Interviewer: The target is the UPF0058 protein MJ1205 from Methanococcales: MHKDELIQLHQLLIYLRKYIEKKYNCDNNEFKEYDELNIYPHHIHRTKAEHIYTIFLLSSIIAKILSDNGKIPRSVSNLLRVSGEKIKKEIQRKRCKIKNTNT

The starting minibinder is: NDFENLSEEEIKEMLKEAKKELKKAQKKLKKAAKSGKVSKEKARRIENQMTRVVNSLENQLKGAKDPDDRKLIAILIIAIIILFTALIQLLIS

Predicted complex (target, then binder):
């Protein structure tokens, strides 16, 4: 999958976030974990794995809010979070490998 | 790629194409499991969990009454399919 396709999906999810924040009057704290990553669609220097992780996290928060409002099952949000954590482990494994070679 | 400009026909075509790419990735995952690159149990578990979630969301889509909610759920299904396709491809490579 090309990085441009991931960036387009990331941008689409940002639009979804804005719509959901309006519709359900969400507290900005709902997306704090995502915002603290400071990985946004235009950050083209970030790896595919970092973008994939960020998109899983953003999707899980959107799914949680939809689940809290009775629109989808909670299991959707849980699966997205678990899947994102697998990517996070892969990113951490590679980051440790790079740090060991540079230090 | 504005959310408001996406027609239901465009969303249906995006979903069809996303499912086609997922099917290709699932074939590669099965091949990687057969060659031992990924365990057969892990590959089966990933496919089963993804299928359960996609089917559950498609059922929720059928029951959604608000047109904007239907678009949101459909886009979320497409995103999940694309994400699992990317996850499969990343784990295999």
């Amino acid at each position: 999958m090309h990085k441009d396709e991931l960036i387009q999906l990331h941008q689409l999810l940002i639009y979804l976030r804005k719509y959901i924040e309006k519709k359900y009057n969400c507290d900005n704290n709902e997306f704090k974990e995502y915002d603290e990553l400071n990985i946004y669609p235009h950050h083209i220097h970030r790896t595919k794995a970092e973008h994939i992780y960020t998109i899983f996290l953003l999707s899980s928060i959107i799914a949680k809010i939809l689940s809290d409002n009775g629109k989808i099952p909670r299991s959707v949000s849980n699966l997205l979070r678990v899947s994102g954590e697998k990517i996070k482990k892969e990113i951490q494994r590679k980051r440790c490998k790079i740090k060991n070679t540079n230090t | 790629n504005d959310f408001e400009n996406l027609s239901e026909e465009e969303i249906k075509e995006m979903l069809k194409e996303a499912k086609k790419e997922l099917k290709k990735a699932q074939k590669k995952l099965k091949k990687a499991a057969k060659s031992g690159k990924v365990s057969k149990e892990k590959a089966r578990r990933i496919e089963n969990q993804m299928t359960r979630v996609v089917n559950s969301l498609e059922n929720q889509l059928k029951g959604a009454k608000d047109p904007d909610d239907r678009k949101l759920i459909a886009i979320l299904i497409i995103a999940i399919i694309i994400l699992f396709t990317a996850l499969i491809q990343l784990l295999i490579s």

Where do they meet?

Designer: On a largely helical, hydrophobic surface of the target. The binder's third helix runs past target L9, L12, L16, F56 and I87, while its second covers target I72, P73, V76 and L79. Salt bridges reach target K23 and K71. All the binding calls here, structures and outcomes alike, come from prediction rather than measurement.

Interviewer: With that design as the reference, what do Q60->M and L83->Y do?

Designer: They are expected to hurt. Binder Q60 rests on target I72 and P73, and L83 on target L9, I55 and F56, but the mutant has no reliable placement. Tyrosine may be too bulky there, though either mutation could be responsible.

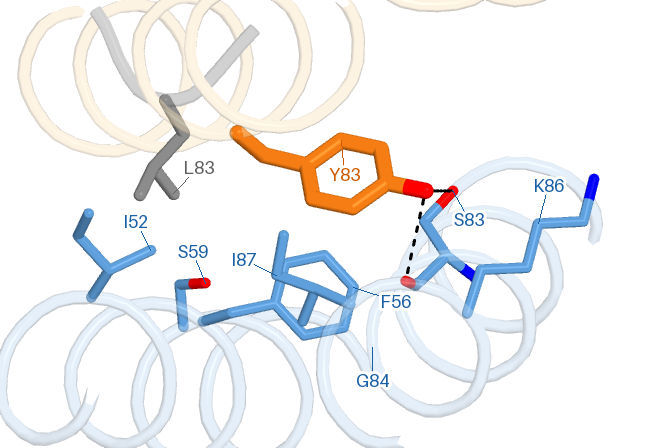
L83->Y near target I52, F56 and S59, with the old side chain gray, the new orange and target residues blue. The close-ups each come from a single predicted structure, whose polar contacts are dashed; the text goes by what most predictions agree on, which may be fewer bonds.

Interviewer: What about L87->H with L90->I?

Designer: A predicted gain, making this the reference. Near the end of the third helix, histidine keeps leucine's contact with target I87. Position 90 turns from target A49 and I52 toward that same isoleucine, and both its backbone and binder S93 form hydrogen bonds to target K94. The helix end may be better anchored, though neither mutation can claim that alone.

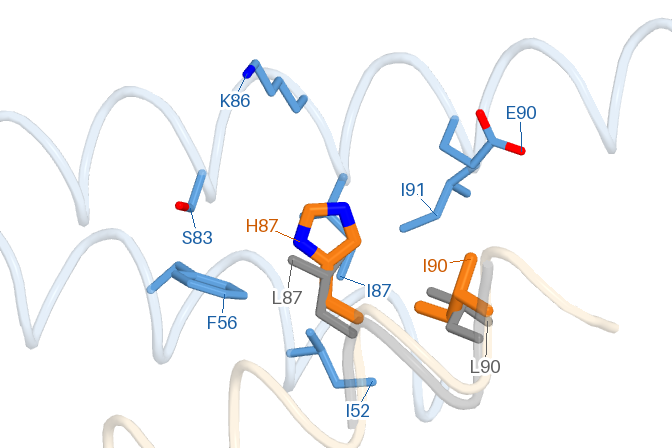
L87->H and L90->I near target I52, F56 and I87.

Interviewer: And L76->K with I90->R?

Designer: They are predicted to destabilize the complex severely, leaving no trustworthy pose. Binder L76 lies loosely against target S59, L66 and I72, and I90 against target I87. Putting positive charges into such greasy surroundings is probably costly.

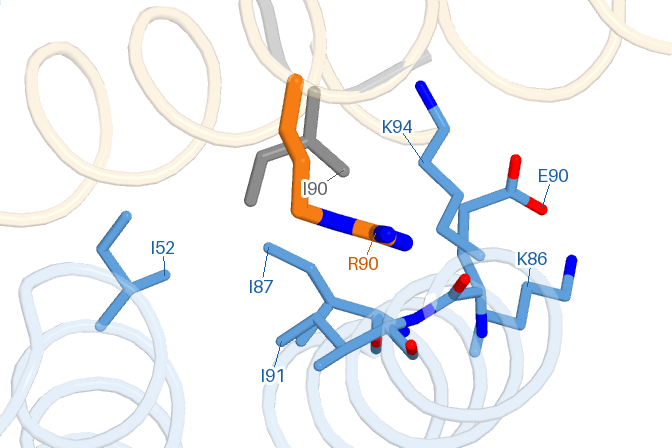
I90->R, laid onto the earlier pose, near target I87, E90 and K94.

Interviewer: How do F3->M and R45->A fare?

Designer: A predicted loss. In the binder's opening loop, methionine touches target Y15, L16 and Y19 just as phenylalanine does. Alanine removes a like charge beside target K86, which sounds useful, while S93 loses a hydrogen bond to target K94. The contacts offer no clear explanation.

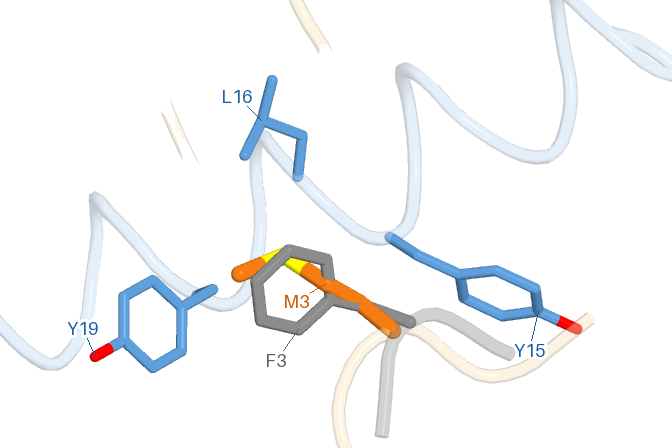
F3->M beside target Y15, L16 and Y19.

Interviewer: What happens with I75->S and I82->V?

Designer: Binding is predicted to weaken sharply, and the binder finds no dependable position. On the third helix, I75 covers target L12 and L16, and I82 covers target M1 and L9. Shrinking both, and making one polar, likely leaves those leucines poorly covered.

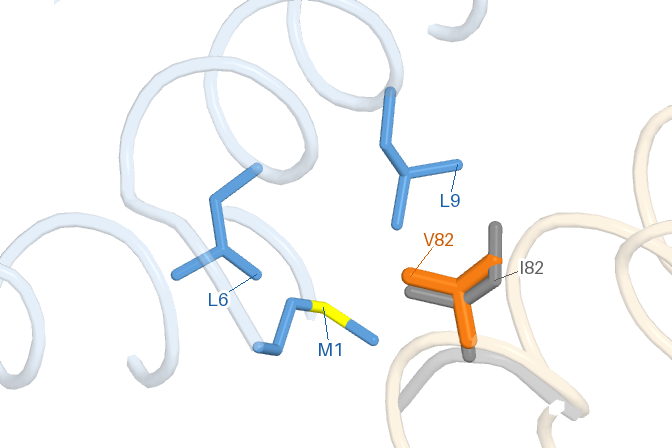
I82->V near target M1, L6 and L9.

Interviewer: And S56->Q with L57->D, on the second helix?

Designer: These are expected to hurt badly, with no convincing pose. Binder S56 only grazes target P73, whereas L57 sits against target I72 and V76. A carboxylate on that nonpolar patch is the likelier problem.

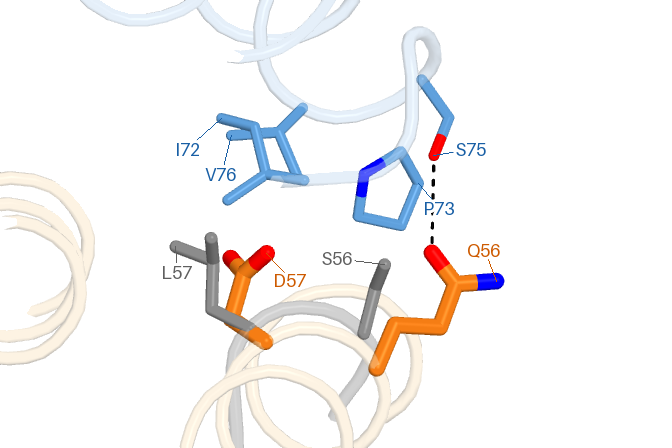
S56->Q and L57->D near target I72, P73 and V76.

Interviewer: What of R45->Y and L83->I?

Designer: The pair is predicted to weaken binding. Tyrosine hardly reaches target K86, isoleucine retains leucine's contacts with target I55 and F56, and the S93 backbone bond to target K94 disappears. Again, removing the like charge comes with no net benefit, though the cause is unclear.

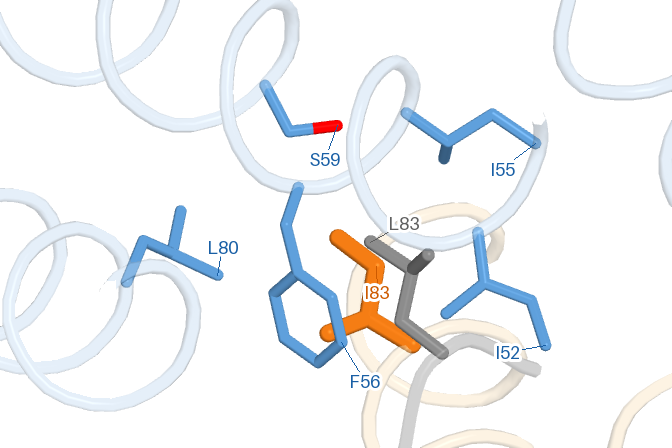
L83->I near target I55 and F56.

Interviewer: Next, V53->A with I75->V?

Designer: A large predicted gain, and the new reference. Alanine mostly withdraws from target V76 and L79, while valine still covers target L12 and L16. Binder N1 now meets target Y15, and I90 reaches target I91. Perhaps smaller, still nonpolar side chains let both helices settle better, but their contributions cannot be separated.

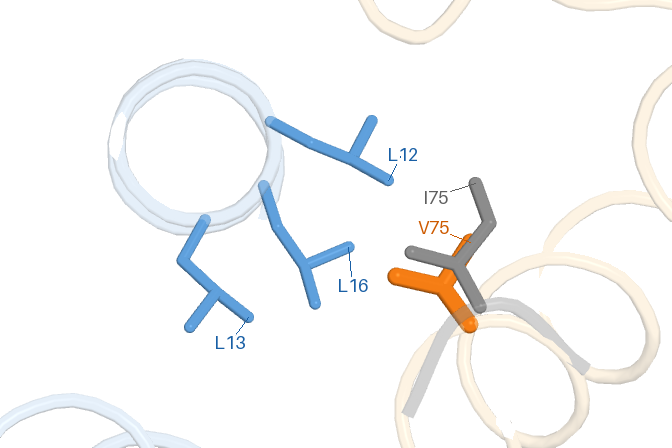
I75->V beside target L12, L13 and L16.

Interviewer: What do D2->P and A79->Y do?

Designer: They are predicted to destabilize the complex greatly, and no credible arrangement emerges. Binder D2 lies on target Y15, and A79 on target L9. Tyrosine may not fit where alanine sits between the chains, and proline also restricts the opening loop.

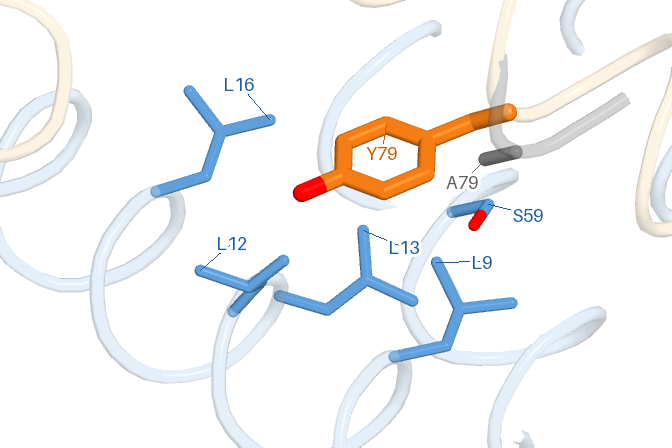
A79->Y near target L9, L12 and L13.

Interviewer: And N1->Y with I90->N?

Designer: Those are expected to hurt. Tyrosine merely brushes target L12 and Y15, giving up N1's backbone hydrogen bond to Y15. Asparagine at 90 trades target I87 and I91 for I52, and the backbone bonds to target K94 vanish. Both ends of the binder seem less secure.

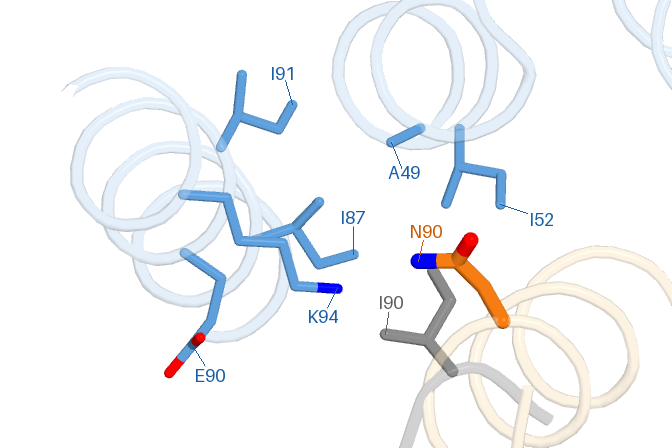
I90->N near target I52, I87, I91 and K94.

Interviewer: How about Q49->S and Q60->G?

Designer: A heavy predicted loss. Serine scarcely reaches target L79, which Q49 lies against, and glycine abandons target I72 and P73, only skimming K71. Glutamine's carbon stem can cover nonpolar surface, and glycine may also loosen the second helix.

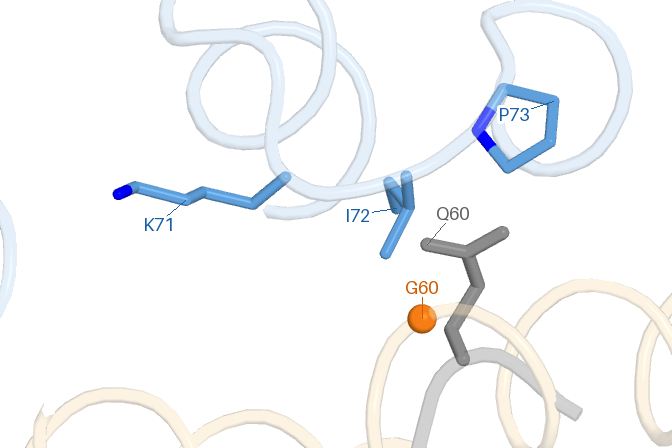
Q60->G near target K71, I72 and P73.

Interviewer: What follows from I80->A and F84->L?

Designer: Weaker binding is predicted. Binder I80 contacts target L80 and binder F84 contacts target L79, but neither replacement holds a steady contact. Binder A53 and M14 gain packing, apparently too little to compensate.

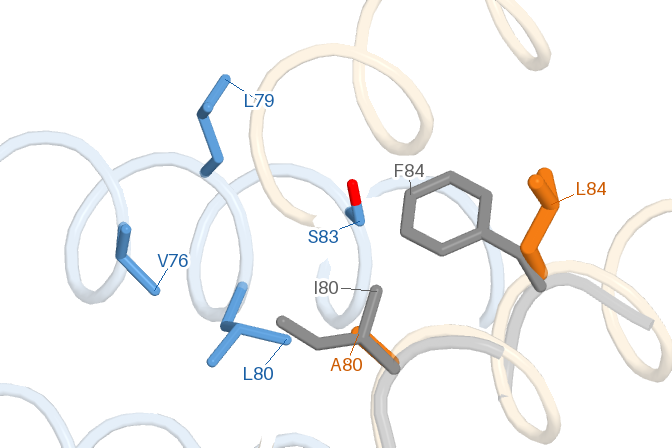
I80->A and F84->L near target L79 and L80.

Interviewer: And F3->S with D68->L?

Designer: They are expected to hurt considerably. Serine leaves the patch of target Y15, L16 and Y19 that F3 covers. Leucine still touches Y19 but cannot make D68's hydrogen bond to it. The binder shifts, and D69 loses its salt bridge to target K71, suggesting that this edge helps set the orientation.

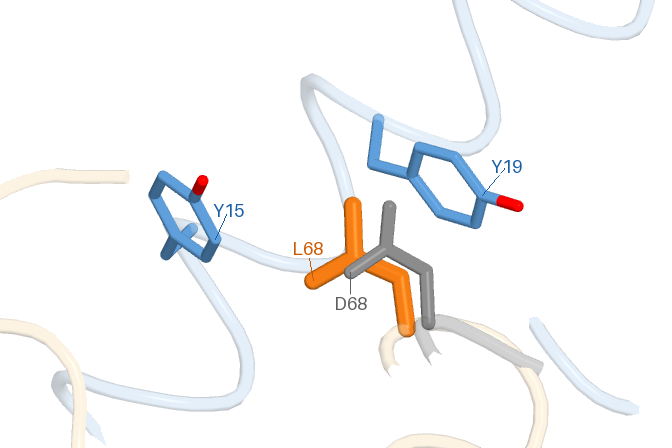
D68->L near target Y15 and Y19, with the old binder laid onto the new pose.

Interviewer: What about Q60->M, this time with L72->F?

Designer: A steep predicted loss. Methionine moves from target I72 and P73 to K71. On the third helix, phenylalanine keeps target L16 and Y19 but swaps I20 for L66. The binder is displaced, with F3 leaving target L16 and Y19, possibly because the new ring crowds that corner.

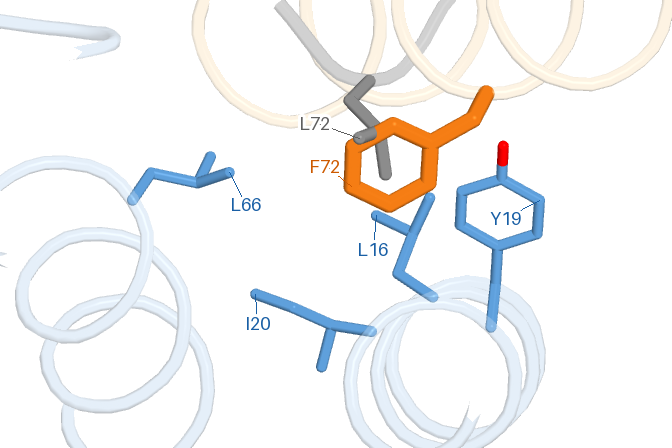
L72->F among target L16, Y19, I20 and L66.

Interviewer: And D69->Q with H87->W?

Designer: These are predicted to weaken binding markedly. Neutral glutamine forfeits D69's salt bridges to target K23 and K71. Tryptophan extends beyond target I87 to S83 and K86, but the extra surface does not appear to offset the missing charge, and may itself fit badly.

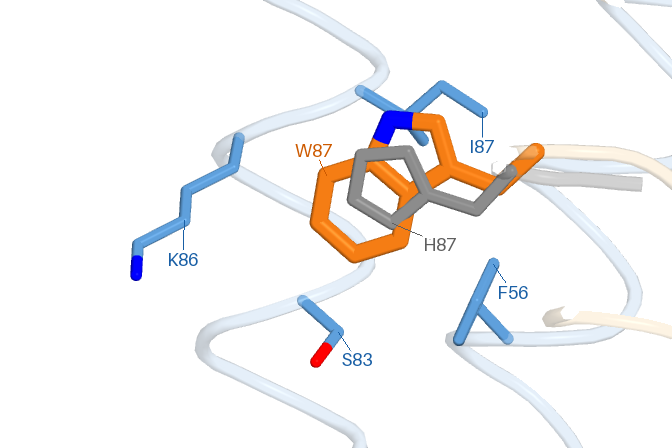
H87->W near target S83, K86 and I87.

Interviewer: How do D2->V and H87->I compare?

Designer: Another large predicted loss. Valine stays on target Y15, and the new isoleucine adds target F56 to histidine's contact with target I87. Binder I90 loses target I91, and S93 its backbone bond to target K94, but these changes hardly explain so big a drop.

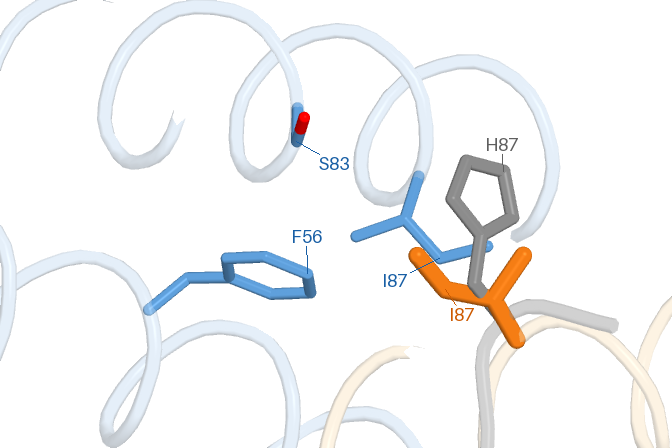
H87->I near target F56, S83 and I87.

Interviewer: What do R52->S and L76->F bring?

Designer: They are predicted to stabilize the complex, and both enter the reference. Binder position 52 has no lasting contact either way. L76 packs only against target A63, whereas phenylalanine also reaches I62, L66 and I72. Filling that hydrophobic pocket plausibly explains the gain, even though binder D66 loses its salt bridge to target K23 and D68 leaves target Y19.

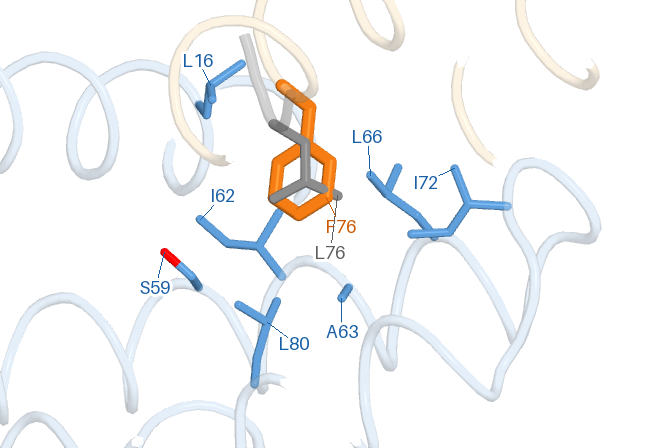
L76->F among target I62, A63, L66 and I72.

Interviewer: And L91->M with S93->N?

Designer: Predicted binding is essentially unchanged, so the reference stays. Neither original residue now holds the target steadily. Methionine adds no contact and asparagine only grazes target K94, consistent with a peripheral role for the binder's tail.

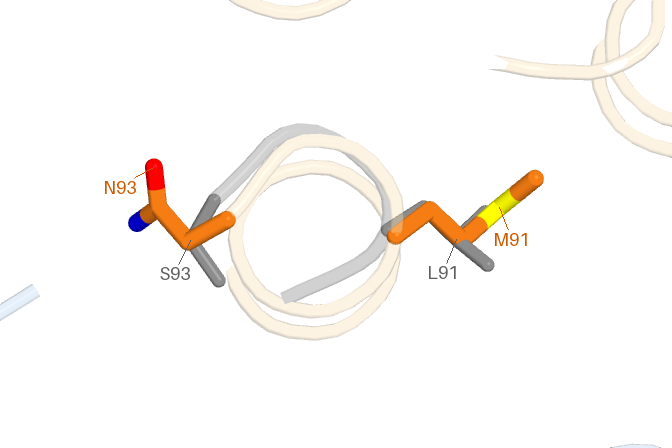
L91->M and S93->N, with no target residue close enough to draw.

Interviewer: What about L57->W with F76->I?

Designer: That is expected to hurt greatly, and the pose becomes uncertain. Binder L57 lies on target I72 and V76, and F76 shares I72 while filling the pocket by target I62, A63 and L66. Tryptophan may crowd one site while isoleucine underfills the other.

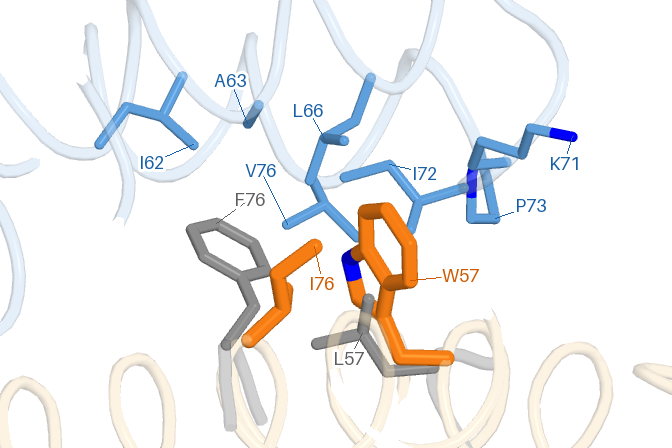
L57->W and F76->I, laid onto the earlier pose, near target L66, I72 and V76.

Interviewer: Which design comes out best overall?

Designer: The one carrying R52->S, V53->A, I75->V, L76->F, L87->H and L90->I. It has a confidently modelled interface and a large predicted gain over the start.

Its sequence is: NDFENLSEEEIKEMLKEAKKELKKAQKKLKKAAKSGKVSKEKARRIENQMTSAVNSLENQLKGAKDPDDRKLIAVFIIAIIILFTAHIQILIS

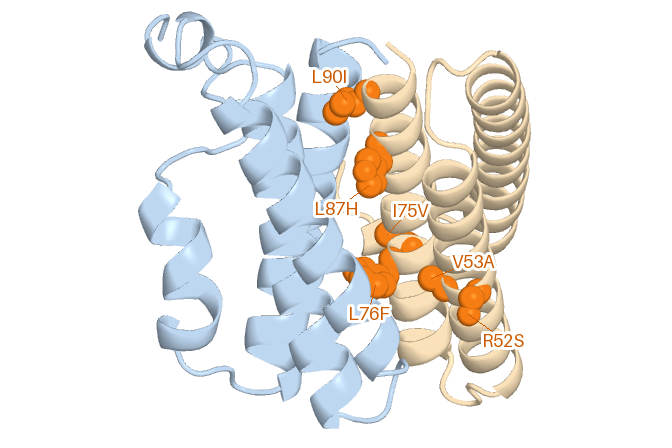
The final complex, target pale blue and binder pale orange, with side chains that differ from the start as orange spheres.

Interviewer: So what does this target want from a binder?

Designer: The predictions favor nonpolar side chains sized to each site, although paired mutations make individual preferences tentative. The binder's third helix carries most of the interface: phenylalanine at 76 for the pocket by target I62 and L66, valine at 75 against target L12 and L16, leucines at 72 and 83, and isoleucines at 80, 82 and 90. Histidine at 87 lies against target F56 and I87, and alanines suit 53 and 79.

Around that core, the models favor binder L57 and Q60 over target I72, Q49 on target L79, F3 on target Y15 and Y19, and a negative charge at 69 facing target K23 and K71. They argue against charges on the hydrophobic face, large rings at binder 57, 72, 79 or 83, and trimming contact residues to serine or glycine.